A nanobody on a YdhG-like domain, round by round

Our target is a YdhG-like domain-containing protein from bacteria, and our binder is a nanobody, a single antibody domain. Both structures and outcomes here are computed: whether each change helps or hurts binding is a prediction that no experiment has checked.

Target sequence: MAFQKASQESGPLAVRHFLDKLEHPLKQEIEVVRALILAAKPELNEHIKWNAPSFCLQQEDRITFNLKSRDSIRLIFHRGAKAKAPLGKGYLIEDASGLLDWAAPDRAIATFTGMADVEAKKAALADVVKAWLAKAGEES
Starting design: QVQLQESGGGLVQPGGSLRLSCAASGTIFPFYFSGWYRQAPGKERELVASILRYFYIIYAESVEGRFTISRDNVKNTLYLQMNSLKPEDTAMYYCRDTLYSSWGQGTQVTVSS

Here is the predicted structure of the unmutated complex.
């Protein structure tokens, strides 16, 4: 049995290993939310950043889990670690469903409390993921 | 290097059926989180169906009730059974698993009279 250096370099494999070891009451919900994000934008890459699964587009992190709470999971929508110019007016995207709690014009949080909540929000999540990724990349 | 090979596409009349297959070569790792995607001309690639391990399946709303995703871990093969096909199902179909990073060539499905 040999642990390969290449397996530690693979983003998706790192996420799988993280999830396999994860002890969280909402682990199944975390995996389903991950699946819904990748379903909404298959071109996303995933890796572990900030001790959680994070999704990036063209090497910029855009969506990251926050798994500190045991009775909910949070999904952080952001524009990455690099400082960006302020948005002009309003928030980065329109969120017709109200899925997001906004911390800044370009930083928002979606919260999920269990499988029923994930199922209820899955269509809104897909819409928000697509809209966020379209707008977050325009600064380049 | 893992390669994914899609097969089973073709020309079929509306209401017909096709079964797509996706075989992985070059690895003994089982499929983990697998899906079928499709891309019609001028449109973005979209999810058709995915299966997380063995317990959670996602279908696009447009195919739910008509398509069935499954996999055979002995053959290391992912399937998409497509019933009641419609002209709007015409697209190039791709398979993917999150452990395998590249897209293959796909298999064309054309639904027309």
């Amino acid at each position: 049995m040999a642990f390969q250096k290449a397996s530690q370099e693979s983003g998706p494999l790192a996420v799988r290993h993280f999830l396999d070891k994860l002890e969280h009451p909402l682990k199944q919900e975390i995996e389903v939310v991950r699946a819904l994000i990748l379903a909404a934008k298959p071109e996303l890459n995933e890796h572990i950043k900030w001790n959680a699964p994070s999704f990036c587009l063209q090497q910029e992190d855009r969506i990251t889990f926050n798994l500190k709470s045991r009775d909910s999971i949070r999904l952080i929508f952001h524009r990455g670690a690099k400082a960006k110019a302020p948005l002009g007016k309003g928030y980065l995207i329109e969120d017709a469903s109200g899925l997001l709690d906004w911390a800044a014009p370009d930083r928002a949080i979606a919260t999920f409390t269990g499988m029923a909540d994930v199922e209820a929000k899955k269509a809104a999540l897909a819409d928000v993921v697509k809209a966020w990724l379209a707008k977050a990349g325009e600064e380049s | 290097q893992v390669q994914l090979q899609e097969s089973g596409g073709g020309l079929v009349q509306p209401g017909g059926s096709l079964r797509l297959s996706c075989a992985a070569s070059g690895t003994i790792f089982p499929f983990y989180f697998s899906g079928w995607y499709r891309q019609a001309p001028g449109k973005e690639r979209e999810l058709v169906a995915s299966i997380l391990r063995y317990f959670y399946i996602i279908y696009a709303e447009s195919v739910e009730g008509r398509f069935t995703i499954s996999r055979d871990n002995v053959k290391n093969t992912l399937y998409l059974q497509m019933n009641s096909l419609k002209p709007e199902d015409t697209a190039m179909y791709y398979c993917r698993d999150t452990l395998y990073s590249s897209w293959g060539q796909g298999t064309q499905v054309t639904v027309s009279s």

Residues are numbered straight along each chain as shown, not by an antibody scheme.

How does the starting design sit? It lies mostly across target helices. From CDR1, Tyr32 rests against target Arg16 and hydrogen-bonds to target Glu31, while Phe33 covers target Ala35 and Leu38. From CDR2, Leu52, Tyr56 and Ile58 line up along the helix holding target Glu31, Val32, Ala35 and Leu36. Arg53 forms salt bridges with target Asp20 and Glu31, and Phe55 touches target Gln28. From CDR3, Leu99 meets target Leu13 and Arg16, and Arg96 hydrogen-bonds to the backbone of target Pro42. Framework residues Tyr37, Leu47 and Trp103 reach target Ala39 and Pro42. So the surface offers greasy patches with charges of both signs between them. Which side chains suit it?

Round 1 brings F33W + Y56E. Phe33 covers target Ala35 and Leu38; Tyr56 lies on target Val32 and Glu119 and hydrogen-bonds to Glu119. If we swap in this pair, does the binder hold onto the target any differently?
Result: Yes, it is predicted to lose hold. The model gives no reliable placement for either new side chain. A likely reason is that Glu56 brings negative charge up to the target's own Glu119. The starting design remains the working design.

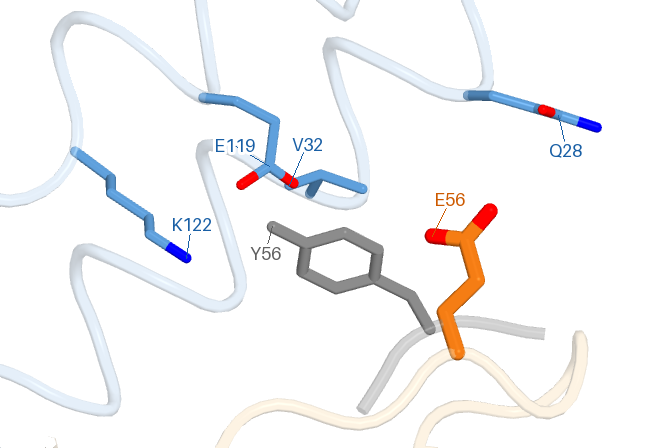
Y56E, with the old side chain in gray, the new one in orange and target Gln28, Val32, Glu119 and Lys122 in blue. Here and below, any dashes link polar atoms that lie close in one sampled model; some don't hold up in repeat predictions, and the text doesn't count them.

Round 2 brings Y32V + L52V + I58F. Tyr32 touches target Arg16 and hydrogen-bonds to Glu31, Leu52 lies on target Glu31 and Val32, and Ile58 on target Ala35 and Leu36. Would this variant be a stronger or a weaker candidate for binding the target?
Result: Weaker, by prediction. The new contacts can't be read with confidence. Perhaps Val32 is part of the trouble, since it offers neither a hydroxyl nor a charge to a polar stretch of the target. Nothing is carried forward.

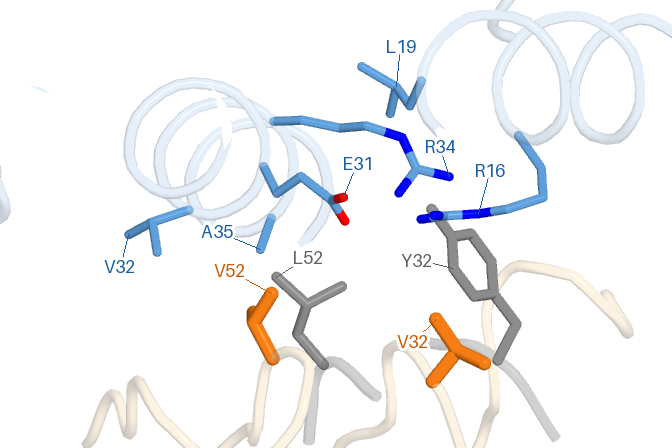
L52V and Y32V beside target Arg16, Leu19, Glu31, Val32, Arg34 and Ala35.

Round 3 brings Y56L + T98N. Tyr56 has the contacts we met in round 1. Thr98, in CDR3, only grazes target Pro12, Arg34, Leu38 and Glu46. Predict the direction in which the pair shifts affinity for the target.
Result: Downward; affinity is expected to drop. Again the new side chains have no dependable position. Leucine keeps some grease for target Val32 but has no hydroxyl for Glu119, which may be the cost. The working design is unchanged.

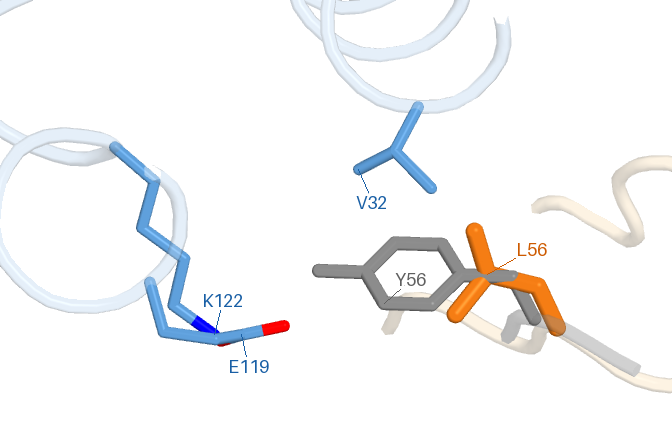
Y56L, drawn in the earlier design's pose, near target Val32, Glu119 and Lys122.

Round 4 brings T98V + L99D. Thr98 makes those same light contacts, and Leu99 rests on target Leu13 and Arg16. Which direction does binding move?
Result: Upward, the prediction says. Asp99 now forms salt bridges with target Arg16 and Arg34, while Val98 touches just what Thr98 did. Elsewhere, binder Tyr54 gains target Gln28 and Tyr32 loses its hydrogen bond to Glu31. The likely reason is the acid's charge between two arginines, though the mutations weren't separated. Both are carried forward.

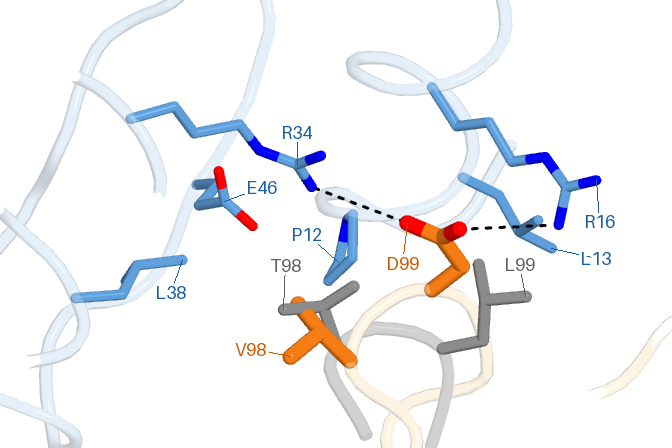
L99D and T98V among target Pro12, Leu13, Arg16, Arg34, Leu38 and Glu46.

Round 5 brings F29Y + R53I + Y56W. Phe29, in CDR1, lightly brushes target Arg16; Arg53 pairs with target Asp20 and Glu31; Tyr56 still holds Val32 and Glu119. What happens to binding of the target when the binder carries all three?
Result: Binding probably deteriorates, and by a large margin. No trustworthy new contacts emerge. Tryptophan keeps an aromatic face at 56 but lacks tyrosine's hydroxyl, which may contribute; the shares of the three stay unknown. The working design stands.

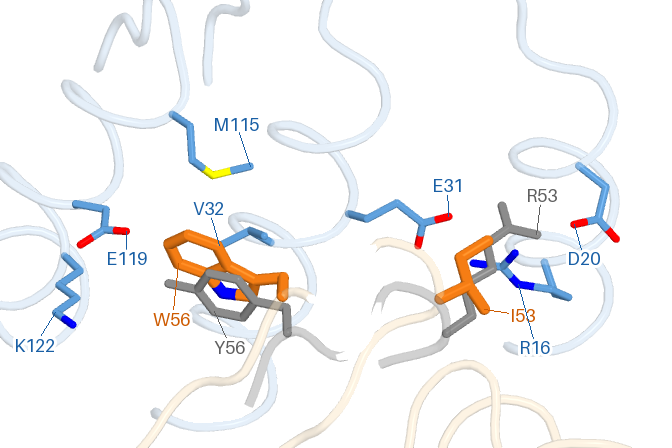
Y56W and R53I near target Arg16, Asp20, Glu31, Val32, Met115, Glu119 and Lys122.

Round 6 brings Y32H + Y56D. Tyr32 now rests on target Arg16 alone, and Tyr56 keeps its place on Val32 and Glu119. If we swap in this variant, does the binder hold on any differently?
Result: Yes, it is predicted to hold on far less well. The new side chains can't be placed reliably. Asp56, like Glu56 before it, would set negative charge near target Glu119, a plausible source of repulsion. Neither mutation is kept.

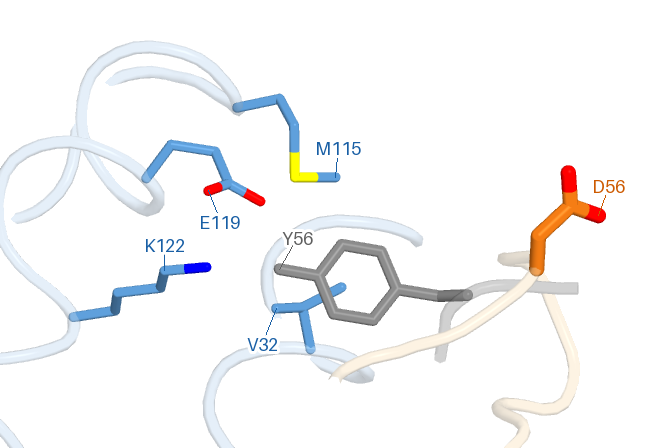
Y56D beside target Val32, Met115, Glu119 and Lys122.

Round 7 brings L52G + I58L + V98T. Leu52 lies on target Glu31, Val32 and Ala35, Ile58 on target Ala35 and Leu36, and Val98 grazes its usual neighbours. Would this be a stronger or a weaker candidate?
Result: Weaker, according to the model, which offers no clear new contacts. Glycine has no side chain to cover the target's helix, so lost greasy contact at 52 is a reasonable suspect. The working design is as before.

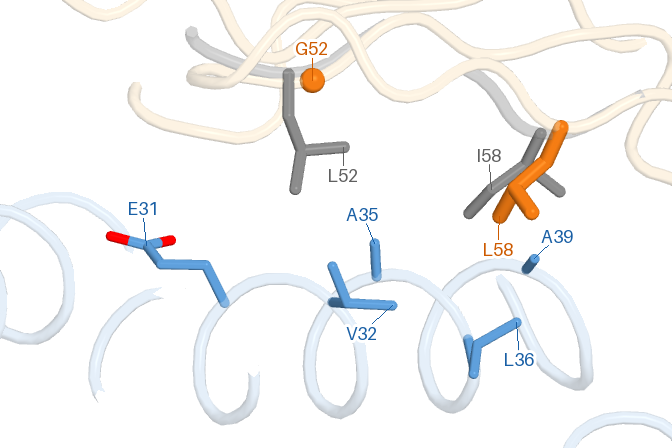
I58L and L52G near target Glu31, Val32, Ala35, Leu36 and Ala39.

Round 8 brings Y32W + D99W. Tyr32 rests on target Arg16, while Asp99 touches Arg16 and pairs with both Arg16 and Arg34. In which direction does this shift affinity?
Result: Downward; affinity likely drops a great deal. The new poses are too uncertain to interpret. Tryptophan at 99 has no negative charge to give the two arginines, which probably hurts. The working design keeps Tyr32 and Asp99.

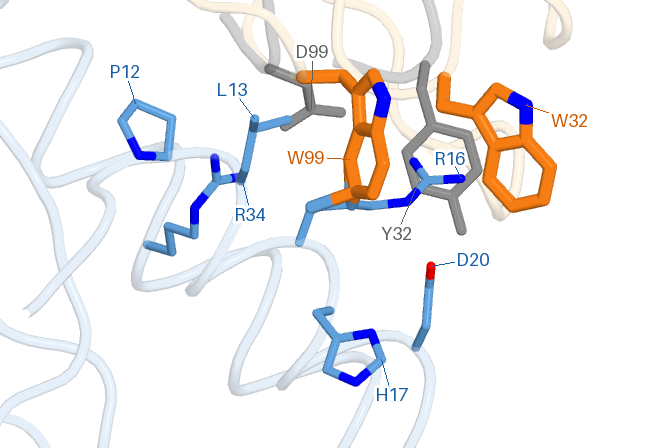
D99W and Y32W among target Pro12, Leu13, Arg16, His17, Asp20 and Arg34.

Round 9 brings Y56N + D99Q. Tyr56 sits on target Val32 and Glu119, and Asp99 holds its two arginines. Which way does binding move?
Result: Downward, and far, by prediction. No new contacts can be trusted. Glutamine is polar but uncharged, so it can't form a salt bridge; that may matter, though Asn56 changes the picture too. Neither is adopted.

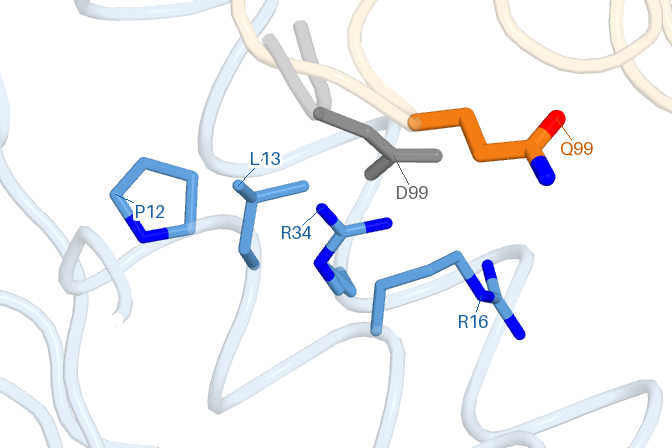
D99Q beside target Pro12, Leu13, Arg16 and Arg34.

Round 10 brings Y32D + Y56N + D99L. The old residues are the ones just described: Tyr32 on target Arg16, Tyr56 on Val32 and Glu119, Asp99 paired with Arg16 and Arg34. What happens to binding now?
Result: Binding probably deteriorates, again by a large margin. The interface can't be read with confidence. Leu99 restores the starting residue and gives up the charge, a likely part of the loss. The working design doesn't change.

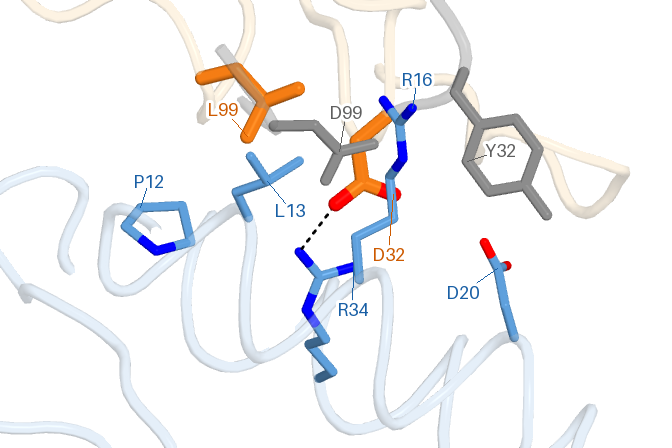
D99L and Y32D near target Pro12, Leu13, Arg16, Asp20 and Arg34.

Round 11 brings F33D + I58W. Phe33 lies on target Arg34, Ala35 and Leu38, and Ile58 on target Ala35 and Leu36. Does the binder hold on any differently?
Result: Yes, it is expected to lose much of its hold. Neither new residue settles into a dependable position. Asp33 would put a charge against the greasy Ala35 and Leu38, which plausibly disfavors it. Both mutations are dropped.

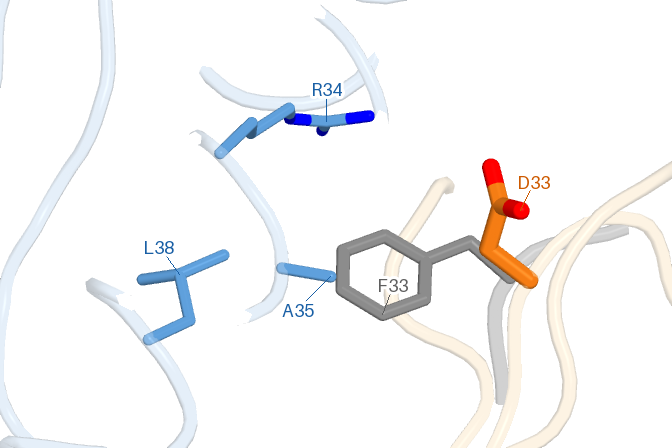
F33D, drawn in the earlier design's pose, by target Arg34, Ala35 and Leu38.

Round 12 brings R53F + Y100I. Arg53 forms salt bridges with target Asp20 and Glu31; Tyr100, in CDR3, just reaches target Arg16. Is this a stronger or a weaker candidate?
Result: Neither; the two are predicted to be about equivalent. Phe53 and Ile100 make no lasting contact with the target. Leu52 loses Ala35 and Tyr54 loses Gln28, but Ile58 gains Ala39 and binder Glu44 pairs with target Lys41. These gains may offset the losses. With no advantage, the pair isn't carried forward.

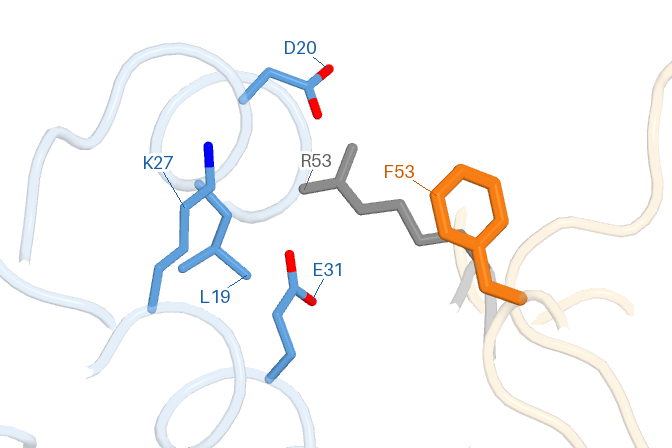
R53F near target Leu19, Asp20, Lys27 and Glu31.

Round 13 brings L52F + Y54F. Leu52 covers target Glu31, Val32 and Ala35, and Tyr54, also in CDR2, lies on target Gln28 and Glu31. Predict the direction.
Result: Downward; affinity likely falls sharply. The model can't fix the new contacts. Phenylalanine is bulkier than leucine and may fit poorly at 52, but the pair doesn't reveal which mutation does the harm. The working design stays put.

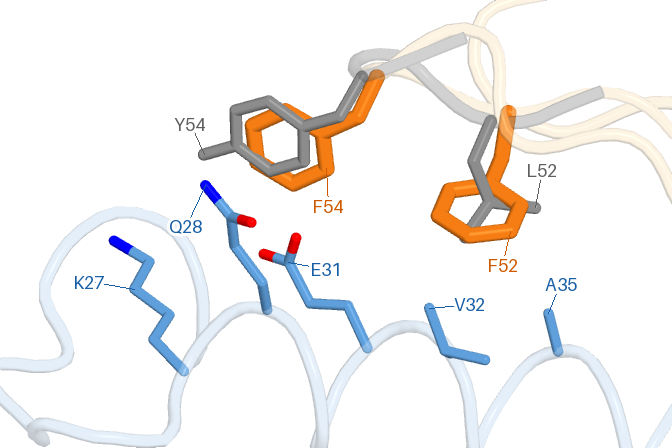
L52F and Y54F among target Lys27, Gln28, Glu31, Val32 and Ala35.

Round 14 brings F33L + Y54S + R96V. Phe33 lies on target Arg34, Ala35 and Leu38, Tyr54 on target Gln28 and Glu31, and Arg96 hydrogen-bonds to the backbone of Pro42. Which direction does binding move?
Result: Upward, and by a large predicted margin. Yet Leu33 keeps only Ala35, and Ser54 and Val96 hold nothing steadily. The gains lie elsewhere: Tyr32 reaches target Leu19 and hydrogen-bonds to Glu31, and the backbone of Phe29 hydrogen-bonds to Arg16. Those may help, but they hardly account for so large a change. All three mutations join the working design.

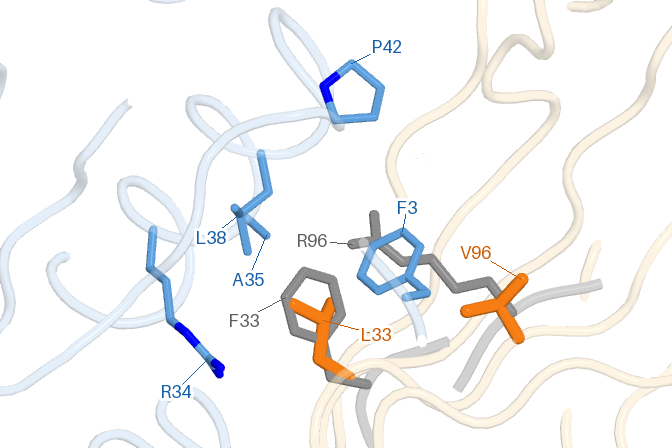
F33L and R96V near target Phe3, Arg34, Ala35, Leu38 and Pro42.

Round 15 brings S34A + I57A. Ser34 in CDR1 and Ile57 in CDR2 have no steady contact with the target. What happens to binding when two such residues change?
Result: Binding probably improves. The alanines don't touch the target either. Tyr32 now also rests on target Glu31, while Arg53 loses its salt bridge with Asp20. The contacts don't explain the gain. Both alanines are carried forward.

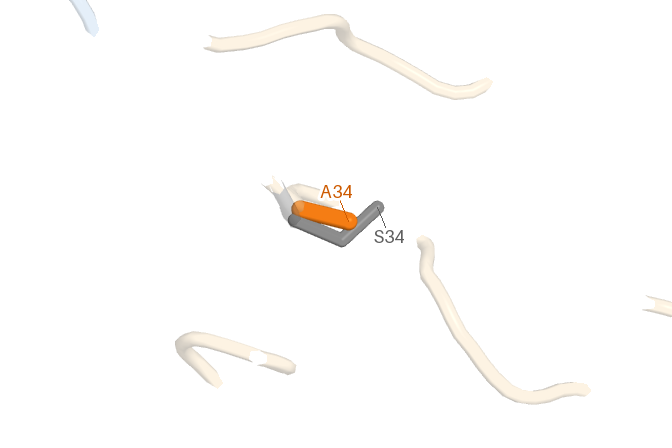
S34A, with no target residue close enough to be drawn.

Round 16 brings F29T + Y32K + L52V. Phe29 has no steady target contact by now; Tyr32 lies on target Arg16 and Glu31 and hydrogen-bonds to Glu31; Leu52 covers Glu31, Val32 and Ala35. Does the binder hold on any differently?
Result: Yes, it is predicted to hold on better. Lys32 forms a salt bridge with target Asp20 and still rests on Arg16. Val52 keeps only Glu31, and Thr29 touches nothing steadily. Arg53 now pairs with Glu31, though it sits near the like-charged Lys27, and Phe55 meets Gln28. Lysine's positive charge beside an acid is a likely help, but it isn't isolated. All three are kept.

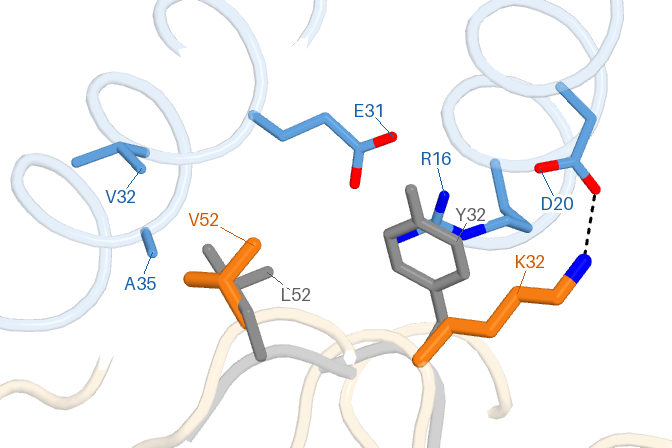
Y32K and L52V beside target Arg16, Asp20, Glu31, Val32 and Ala35.

Round 17 brings V52L + D99E. Val52 rests on target Glu31. Asp99 pairs with Arg16 and Arg34, and its backbone hydrogen-bonds to the backbone of target Leu13. Is the variant stronger or weaker?
Result: Weaker, it is predicted. Leu52 regains Val32 and Ala35, and Glu99 keeps both salt bridges while touching Pro12 and Leu13. But the backbone bond to Leu13 is no longer seen, Arg53 loses Glu31, and Phe55 loses Gln28. The longer acid may fit less well, though the mutations came together. Neither is adopted.

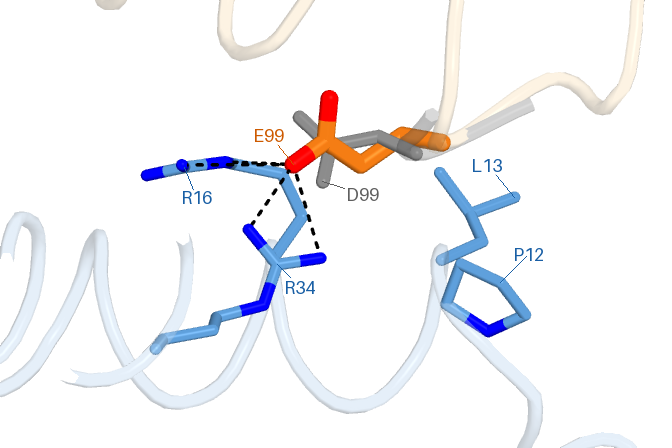
D99E near target Pro12, Leu13, Arg16 and Arg34.

So the best design is the one from round 16, predicted to bind far better than the start.

Final design: QVQLQESGGGLVQPGGSLRLSCAASGTITPFKLAGWYRQAPGKERELVASIVRSFYAIYAESVEGRFTISRDNVKNTLYLQMNSLKPEDTAMYYCVDVDYSSWGQGTQVTVSS

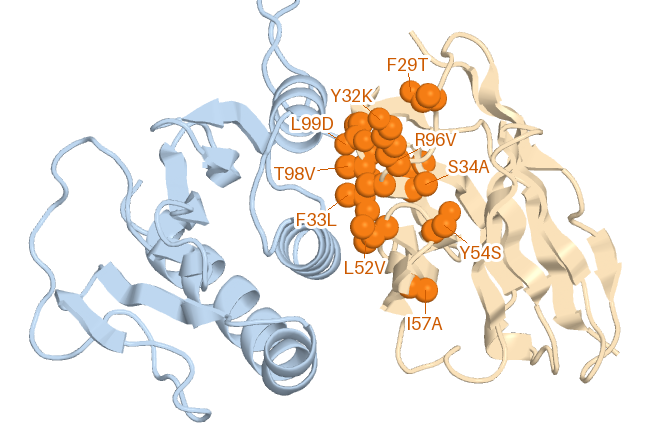
The whole final complex, target in pale blue and binder in pale orange, with side chains that differ from the start as orange spheres.

What, then, does this target want from a binder? The predictions favor a short acid at 99, where Asp99 meets target Arg16 and Arg34. Uncharged replacements there all came out worse, and so did the longer glutamate, always alongside other mutations. At 32 they favor lysine, which can pair with target Asp20.

At 56 they favor tyrosine, which combines a ring for target Val32 and Met115 with a hydrogen bond to Glu119. Every replacement tried there fared worse, always in company, and an acid looks especially ill-suited so near Glu119. At 58, isoleucine lies on target Ala35, Leu36 and Ala39, and no substitute tried there was in a variant that improved.

At 33, a modest greasy residue such as leucine looks suitable against target Ala35, and a charged aspartate does not. Position 52 is less clear: valine appears in the best design, but also in a losing variant, and the larger leucine makes more contacts without a predicted gain. Glycine and phenylalanine there both arrived in losing company.

Arg53 pairs with target Asp20 and Glu31 in the final model, yet replacing it with phenylalanine, alongside Y100I, left the prediction level, so it may not be essential. Phe55, Tyr37 and Leu47 touch target Gln28 and Val32, Pro42, and Ala39 respectively, but were never varied. And rounds 14 and 15 leave a caution: predicted gains can come without richer contacts at the mutated positions, so counting contacts alone is a poor guide here.